# A minibinder against a UPF0033 domain-containing protein

The target was a UPF0033 domain-containing protein from Bacillota, and the sequence used may represent a single domain.

Target sequence: MIEVDCLGEICPVPIIRIKENLKSMKSGDSIKVVTDHSCTQQSVMDFFKNKKFKVQCEEVINGVWEITVIKG

Starting minibinder, 91 residues: SNALRALIDELAAGLSQREKVELGRIIAEVVIEVTGGKYAREAREVVELYERLLRNGIEVTAEDLALFAMSTAESPEDARRMMRLLRERAQ

The target's site joined a loop, Gly8 to Cys11, with a nonpolar helical surface of Pro12, Val13, Ile15 and Ile16. Lys19, Glu20, Cys39, Ser43 and Asp46 completed it. The binder engaged it with helices 3 and 4 and their connecting loop.

All structures and changes in binding were computed, and none was checked by experiment. Each step mutated the parent sequence, the best binder up to that point.

Step 1. Leu53Ala/Asp64Glu altered a helix 3 leucine lying against target Ile16 and Glu20, and a helix 4 aspartate paired with target Lys19. Predicted binding was stronger, and both mutations were carried forward. Ala53 only grazed Ile16, while Glu64 kept the salt bridge and reached target Pro12 and Ile15. Its extra methylene may have improved packing, although the two contributions were not separated.

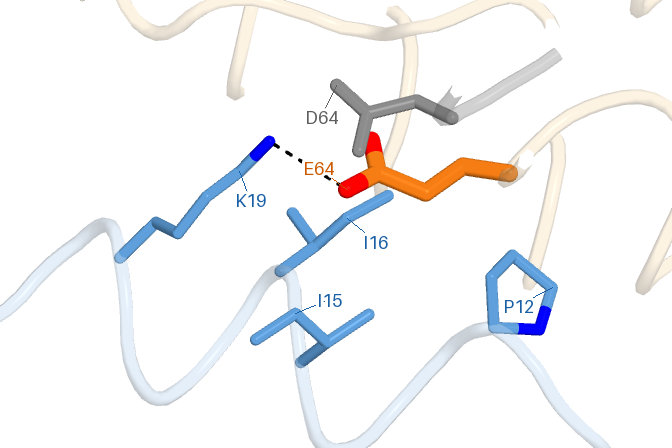
Asp64Glu, with the old side chain gray, the new one orange, and target Pro12, Ile15, Ile16 and Lys19 blue. Throughout, dashed lines are the polar contacts of just the one model drawn; the text goes by what most predictions agree on, which may be fewer bonds.

Step 2. Glu64Ile/Leu67Phe replaced that glutamate and a helix 4 leucine touching target Cys11 and Pro12. The variant ranked far worse. Both new side chains found nonpolar partners, including target Ile15 and Phe47, but target Lys19 lost its salt bridge and its hydrogen bond to the binder's Glu59 backbone. Hydrophobic packing apparently could not compensate.

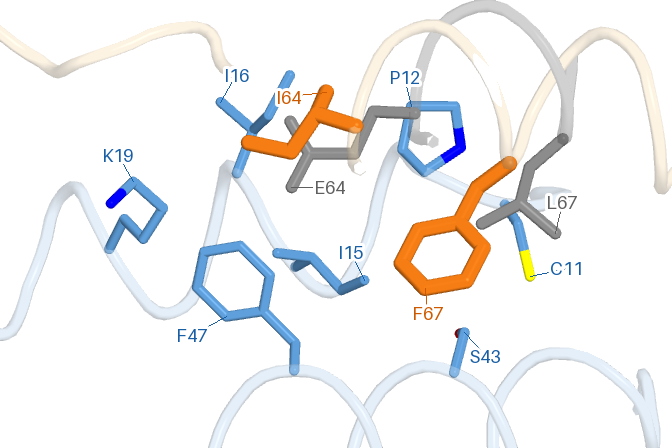
Glu64Ile/Leu67Phe among target Pro12, Ile15, Lys19, Ser43 and Phe47.

Step 3. Ile58Glu/Phe68Trp changed a loop residue resting on target Lys19 and Glu20, and a helix 4 ring against target Ile10. The modelled interaction became much weaker, and the binder could not be placed reliably. Repulsion from Glu20 or crowding by tryptophan might have been responsible.

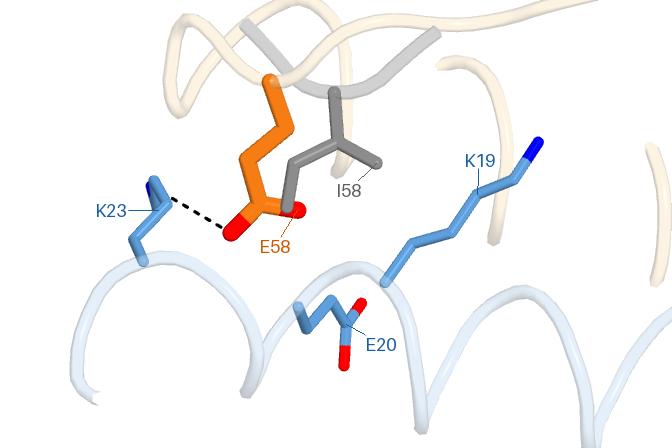
Ile58Glu beside target Lys19, Glu20 and Lys23.

Step 4. Arg41Gln/Glu63Ser involved a helix 3 arginine without a steady partner and a helix 4 glutamate near target Asp46. The ranking scarcely moved, and the parent sequence was kept. Neither new residue held a consistent contact, suggesting that the like charges had cost little.

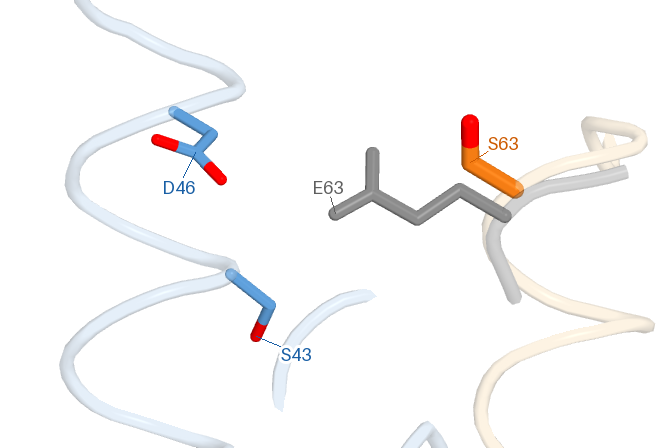
Glu63Ser near target Ser43 and Asp46.

Step 5. Tyr50Arg/Glu59Asp exchanged a helix 3 ring covering target Pro12 and Ile16, and the loop residue whose backbone bonded to target Lys19. Predicted binding was far weaker. Asp59 preserved that bond, but Arg50 hardly reached the ring's former partners, and binder Val46 lost target Ile10 and Pro12. A charge probably suited this nonpolar patch poorly.

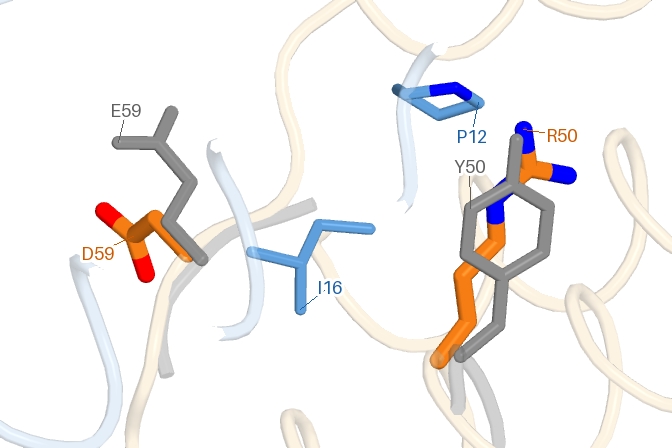
Tyr50Arg/Glu59Asp with target Pro12 and Ile16.

Step 6. Glu64Ser/Phe68Trp shortened the partner of target Lys19 and enlarged the ring on target Ile10. The pair was expected to reduce affinity greatly, and no dependable bound structure emerged. Serine cannot form the salt bridge, though tryptophan's bulk may also have mattered.

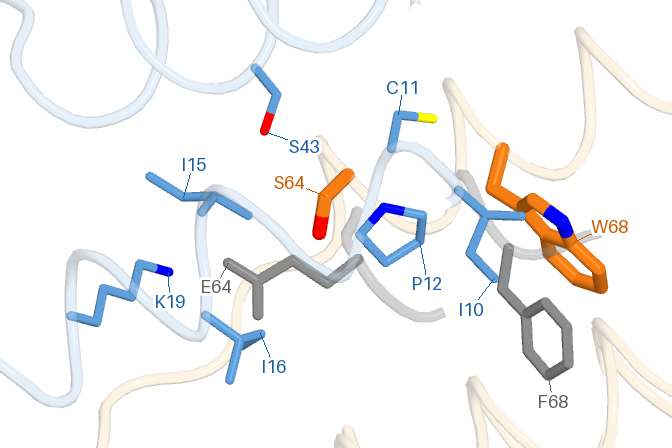
Glu64Ser/Phe68Trp with target Ile10, Pro12, Ile15 and Lys19.

Step 7. Val46Thr/Glu64Arg substituted a helix 3 valine on target Ile10 and Pro12, along with the glutamate facing target Lys19. This design ranked far worse, with its binding orientation unresolved. Arginine would plausibly repel the lysine, and threonine would bring a hydroxyl to a nonpolar contact.

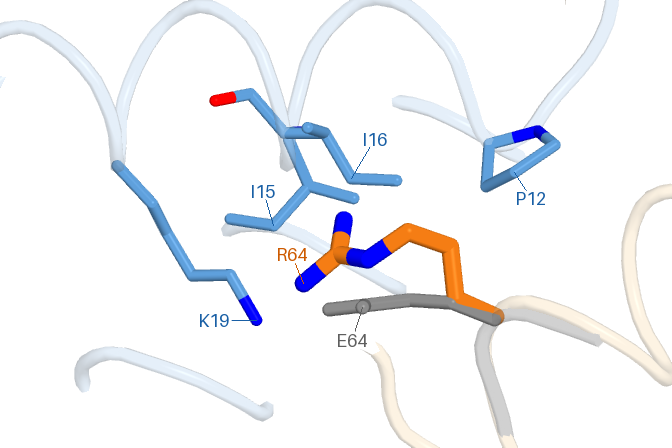
Glu64Arg laid onto the parent's pose, with target Pro12, Ile15, Ile16 and Lys19.

Step 8. Ile58Asp/Glu59Asp modified the loop, where isoleucine touched target Lys19 and Glu20 and the next residue's backbone bonded to Lys19. The modelled interaction weakened. That bond survived, and salt bridges joined binder Asp58 to target Lys23 and binder Glu45 to target Arg17. These seemingly did not repay the lost packing of the isoleucine, or of binder Glu64 on target Ile15.

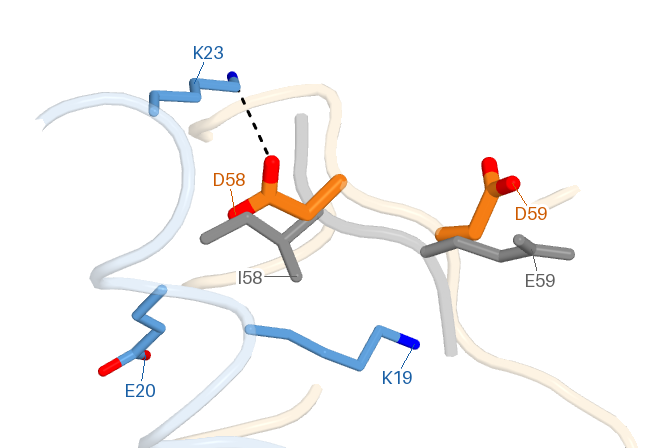
Ile58Asp/Glu59Asp beside target Lys19, Glu20 and Lys23.

Step 9. Glu63Asp/Ser75Thr varied the acid near target Asp46 and a loop serine with no regular target contact. Predicted binding was essentially unchanged, so the parent sequence stood. Asp63 remained near Asp46 and Thr75 found no lasting partner, consistent with peripheral roles.

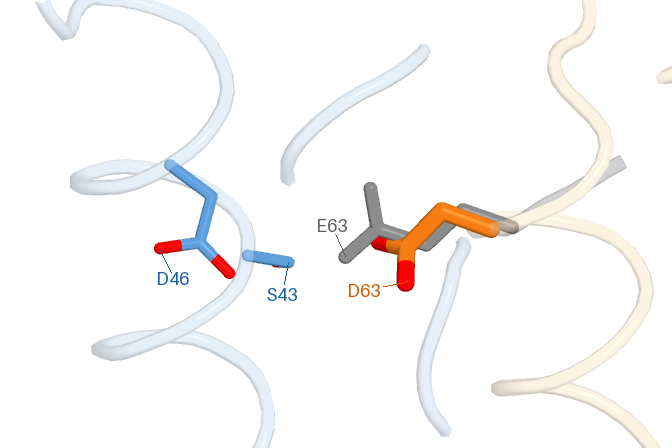
Glu63Asp near target Ser43 and Asp46.

Step 10. Arg52Ser/Glu64Arg changed the salt bridge partners of target Glu20 and Lys19, on helices 3 and 4 respectively. A large reduction in affinity was expected, and the model gave no trustworthy arrangement of the chains. The likely cause was removal of both charge pairs, with one turned into a repulsion.

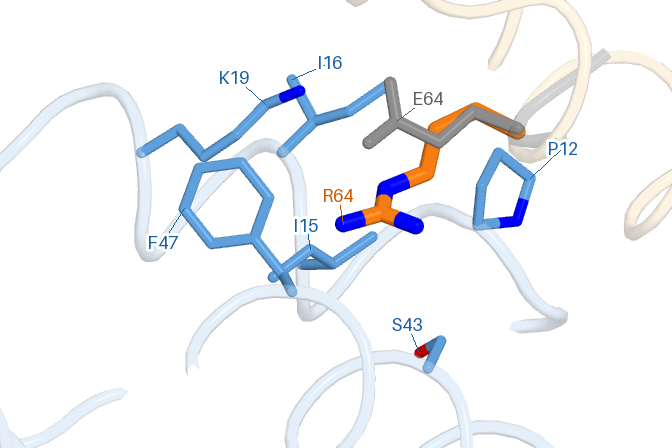
Glu64Arg superposed on the parent's pose, with target Pro12, Ile15, Lys19 and Phe47.

Step 11. Tyr50Phe/Leu67Gln removed the hydroxyl from the ring on target Pro12 and Ile16, and replaced the leucine on target Cys11 and Pro12. The modelled interaction grew stronger, making this the parent sequence. Phe50 kept both contacts, while Gln67 kept only Cys11. Phenylalanine may be easier to bury, but the contacts did not explain the gain.

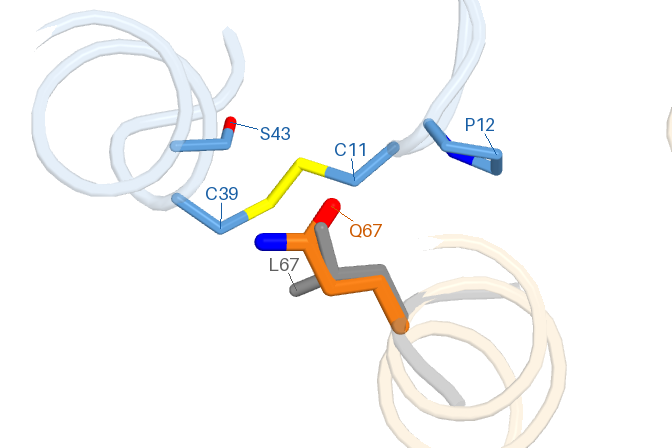
Leu67Gln with target Cys11, Pro12, Cys39 and Ser43.

Step 12. Arg52Asn/Ala53Asp affected the arginine paired with target Glu20 and the alanine skimming target Ile16. The result ranked far worse. Asn52 offered Glu20 a hydrogen bond in place of the salt bridge, and Asp53 pressed against the same acid. Local attraction had probably become repulsion.

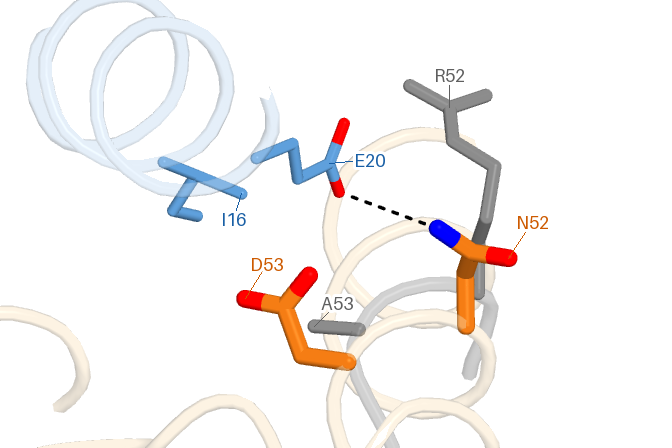
Arg52Asn/Ala53Asp facing target Ile16 and Glu20.

Step 13. Ile58Glu/Glu59Ser altered the loop's packing against target Lys19 and Glu20 and the residue supplying its backbone bond. Predicted binding was weaker. Ser59 retained that bond and added another to Lys19, but Glu58 lay against Glu20, where like charges may have outweighed the addition.

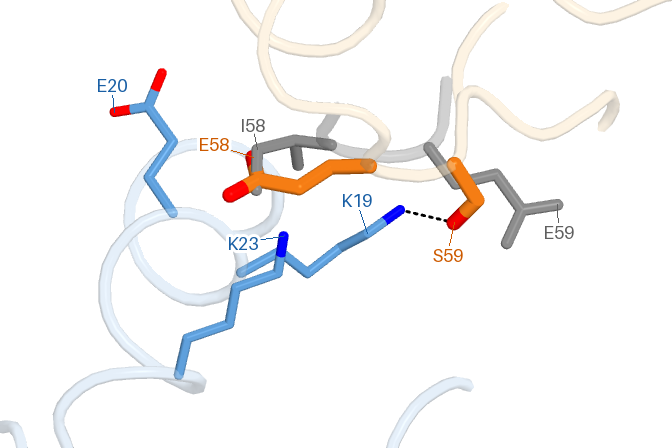
Ile58Glu/Glu59Ser beside target Lys19, Glu20 and Lys23.

Step 14. Ala53Ser/Phe68Leu replaced the alanine at the edge of target Ile16 and the ring on target Ile10. Together they were expected to enhance affinity, and both were kept. Ser53 brushed Ile16, Leu68 lightly touched target Ile10 and Pro12, and binder Gln67 gained contact with Pro12. The smaller leucine perhaps let helix 4 settle differently, but neither mutation was tested alone.

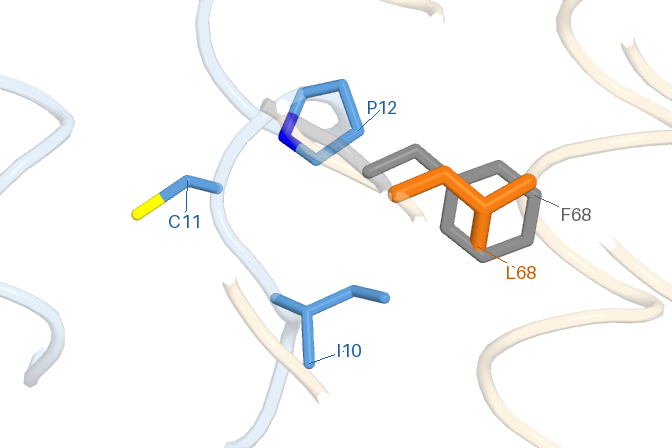
Phe68Leu with target Ile10, Cys11 and Pro12.

Step 15. Ser53Ala/Leu68Ser changed the same two lightly contacting residues, near target Ile16 and target Ile10 and Pro12 respectively. The design ranked worse. Both positions remained marginal contacts, while binder Glu64 gained target Ile15 and Ile16. These contacts offered no clear explanation, although serine may have been too small or polar at position 68.

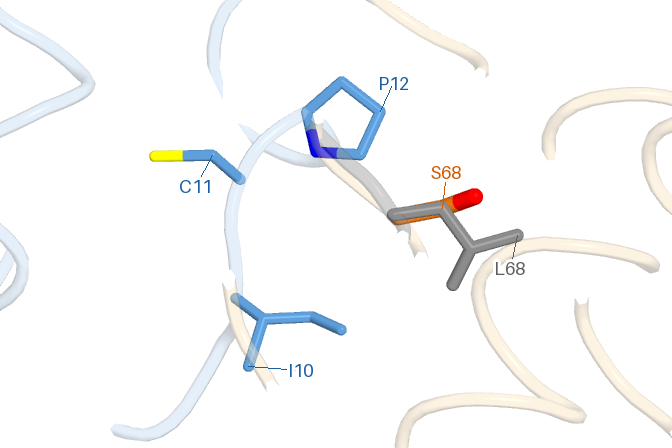
Leu68Ser with target Ile10, Cys11 and Pro12.

Step 16. Phe50Tyr/Ser53Leu restored two starting residues where the ring packed against target Ile16 and serine just reached it. The modelled interaction got weaker. Both restored residues contacted Ile16, but binder Ile58 lost target Glu20. Leucine's bulk may have displaced the neighbouring loop.

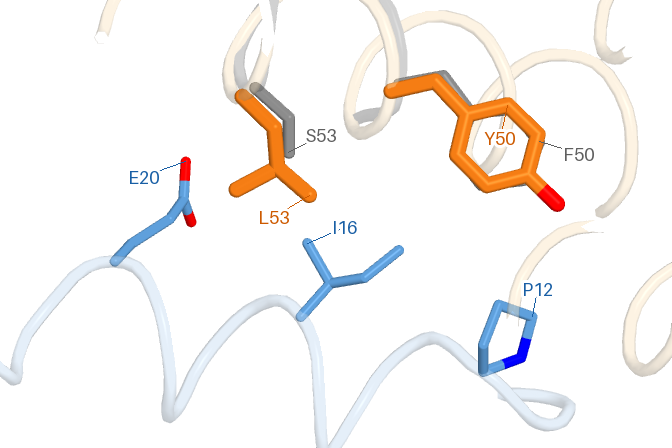
Phe50Tyr/Ser53Leu facing target Pro12, Ile16 and Glu20.

Step 17. Glu45Thr/Phe50Tyr removed a helix 3 acid near target Glu9 and again added a hydroxyl to the ring on target Ile16. Predicted binding stayed about level, and neither mutation was retained. Thr45 grazed target Glu9 and Val13, and Tyr50 stayed on Ile16. This pointed toward Leu53 as the liability in step 16, unless Thr45 masked a cost of tyrosine.

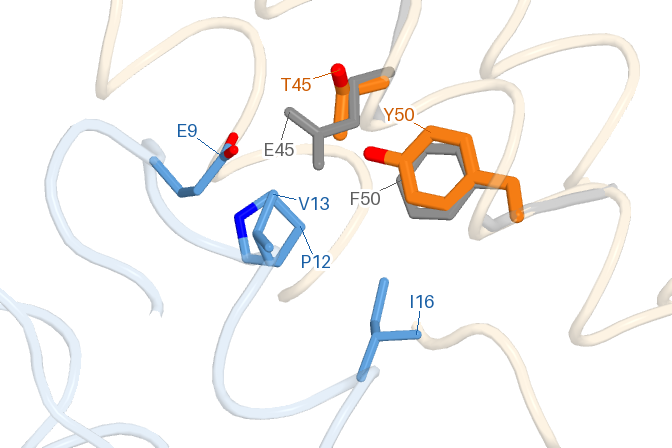
Glu45Thr/Phe50Tyr with target Glu9, Pro12, Val13 and Ile16.

Step 18. Glu42Lys/Gln67Lys replaced a helix 3 glutamate on target Ile10 and a glutamine that touched target Cys11 and Pro12 and hydrogen bonded to target Ser43. The variant ranked far worse. Lys42 kept Ile10 and bonded to the backbone of target Gly8, while Lys67 kept Pro12 and Ser43 but lost Cys11. Such modest changes hardly explained the drop, though partial burial of a charge may have contributed.

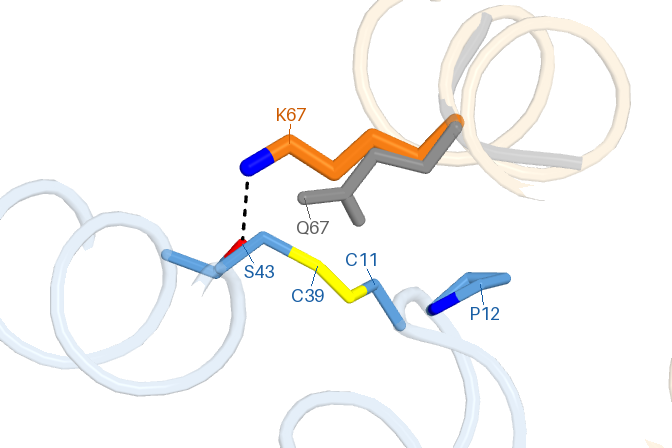
Gln67Lys with target Cys11, Pro12, Cys39 and Ser43.

The best design came from step 14 and carried Tyr50Phe/Leu53Ser/Asp64Glu/Leu67Gln/Phe68Leu. It ranked far better than the starting binder, and its interface was predicted with confidence.

Final sequence: SNALRALIDELAAGLSQREKVELGRIIAEVVIEVTGGKYAREAREVVELFERSLRNGIEVTAEELAQLAMSTAESPEDARRMMRLLRERAQ

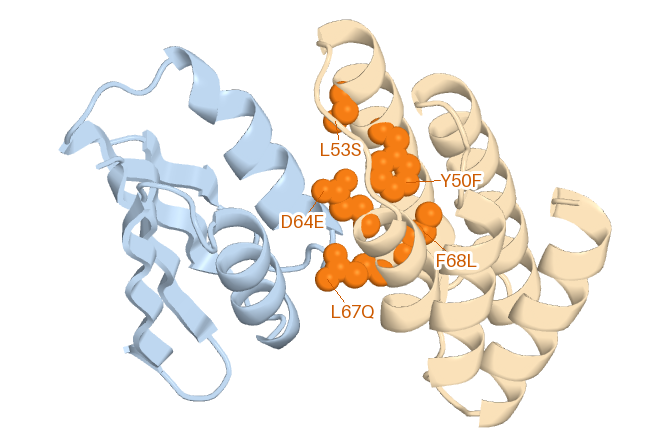
The final complex, with the target pale blue, the binder pale orange, and side chains differing from the start as orange spheres.

The predictions favored a nonpolar centre bordered by complementary charges. Binder Val46, Leu49 and Phe50 covered target Ile10, Pro12, Val13 and Ile16, and binder Glu42 and Ser71 also lay against Ile10. Binder Glu64, Arg52 and Arg41 paired with target Lys19, Glu20 and Glu9 respectively. In the binder's loop, position 58 appeared to need a hydrophobic side chain, whereas position 59 worked through its backbone. The preferred combinations also had a small neutral residue at binder position 53, glutamine at 67 and leucine at 68, while 45 and 63 seemed tolerant.

The predictions disfavored binders that gave up Glu64 or Arg52, placed acids at 53 or 58 near target Glu20, put positive charges at 50 or 67, or carried tryptophan or serine at 68. Because mutations came in pairs, each positional preference remained an inference. Extra contacts did not improve predicted binding when they came at the expense of charge matching around target Lys19 and Glu20.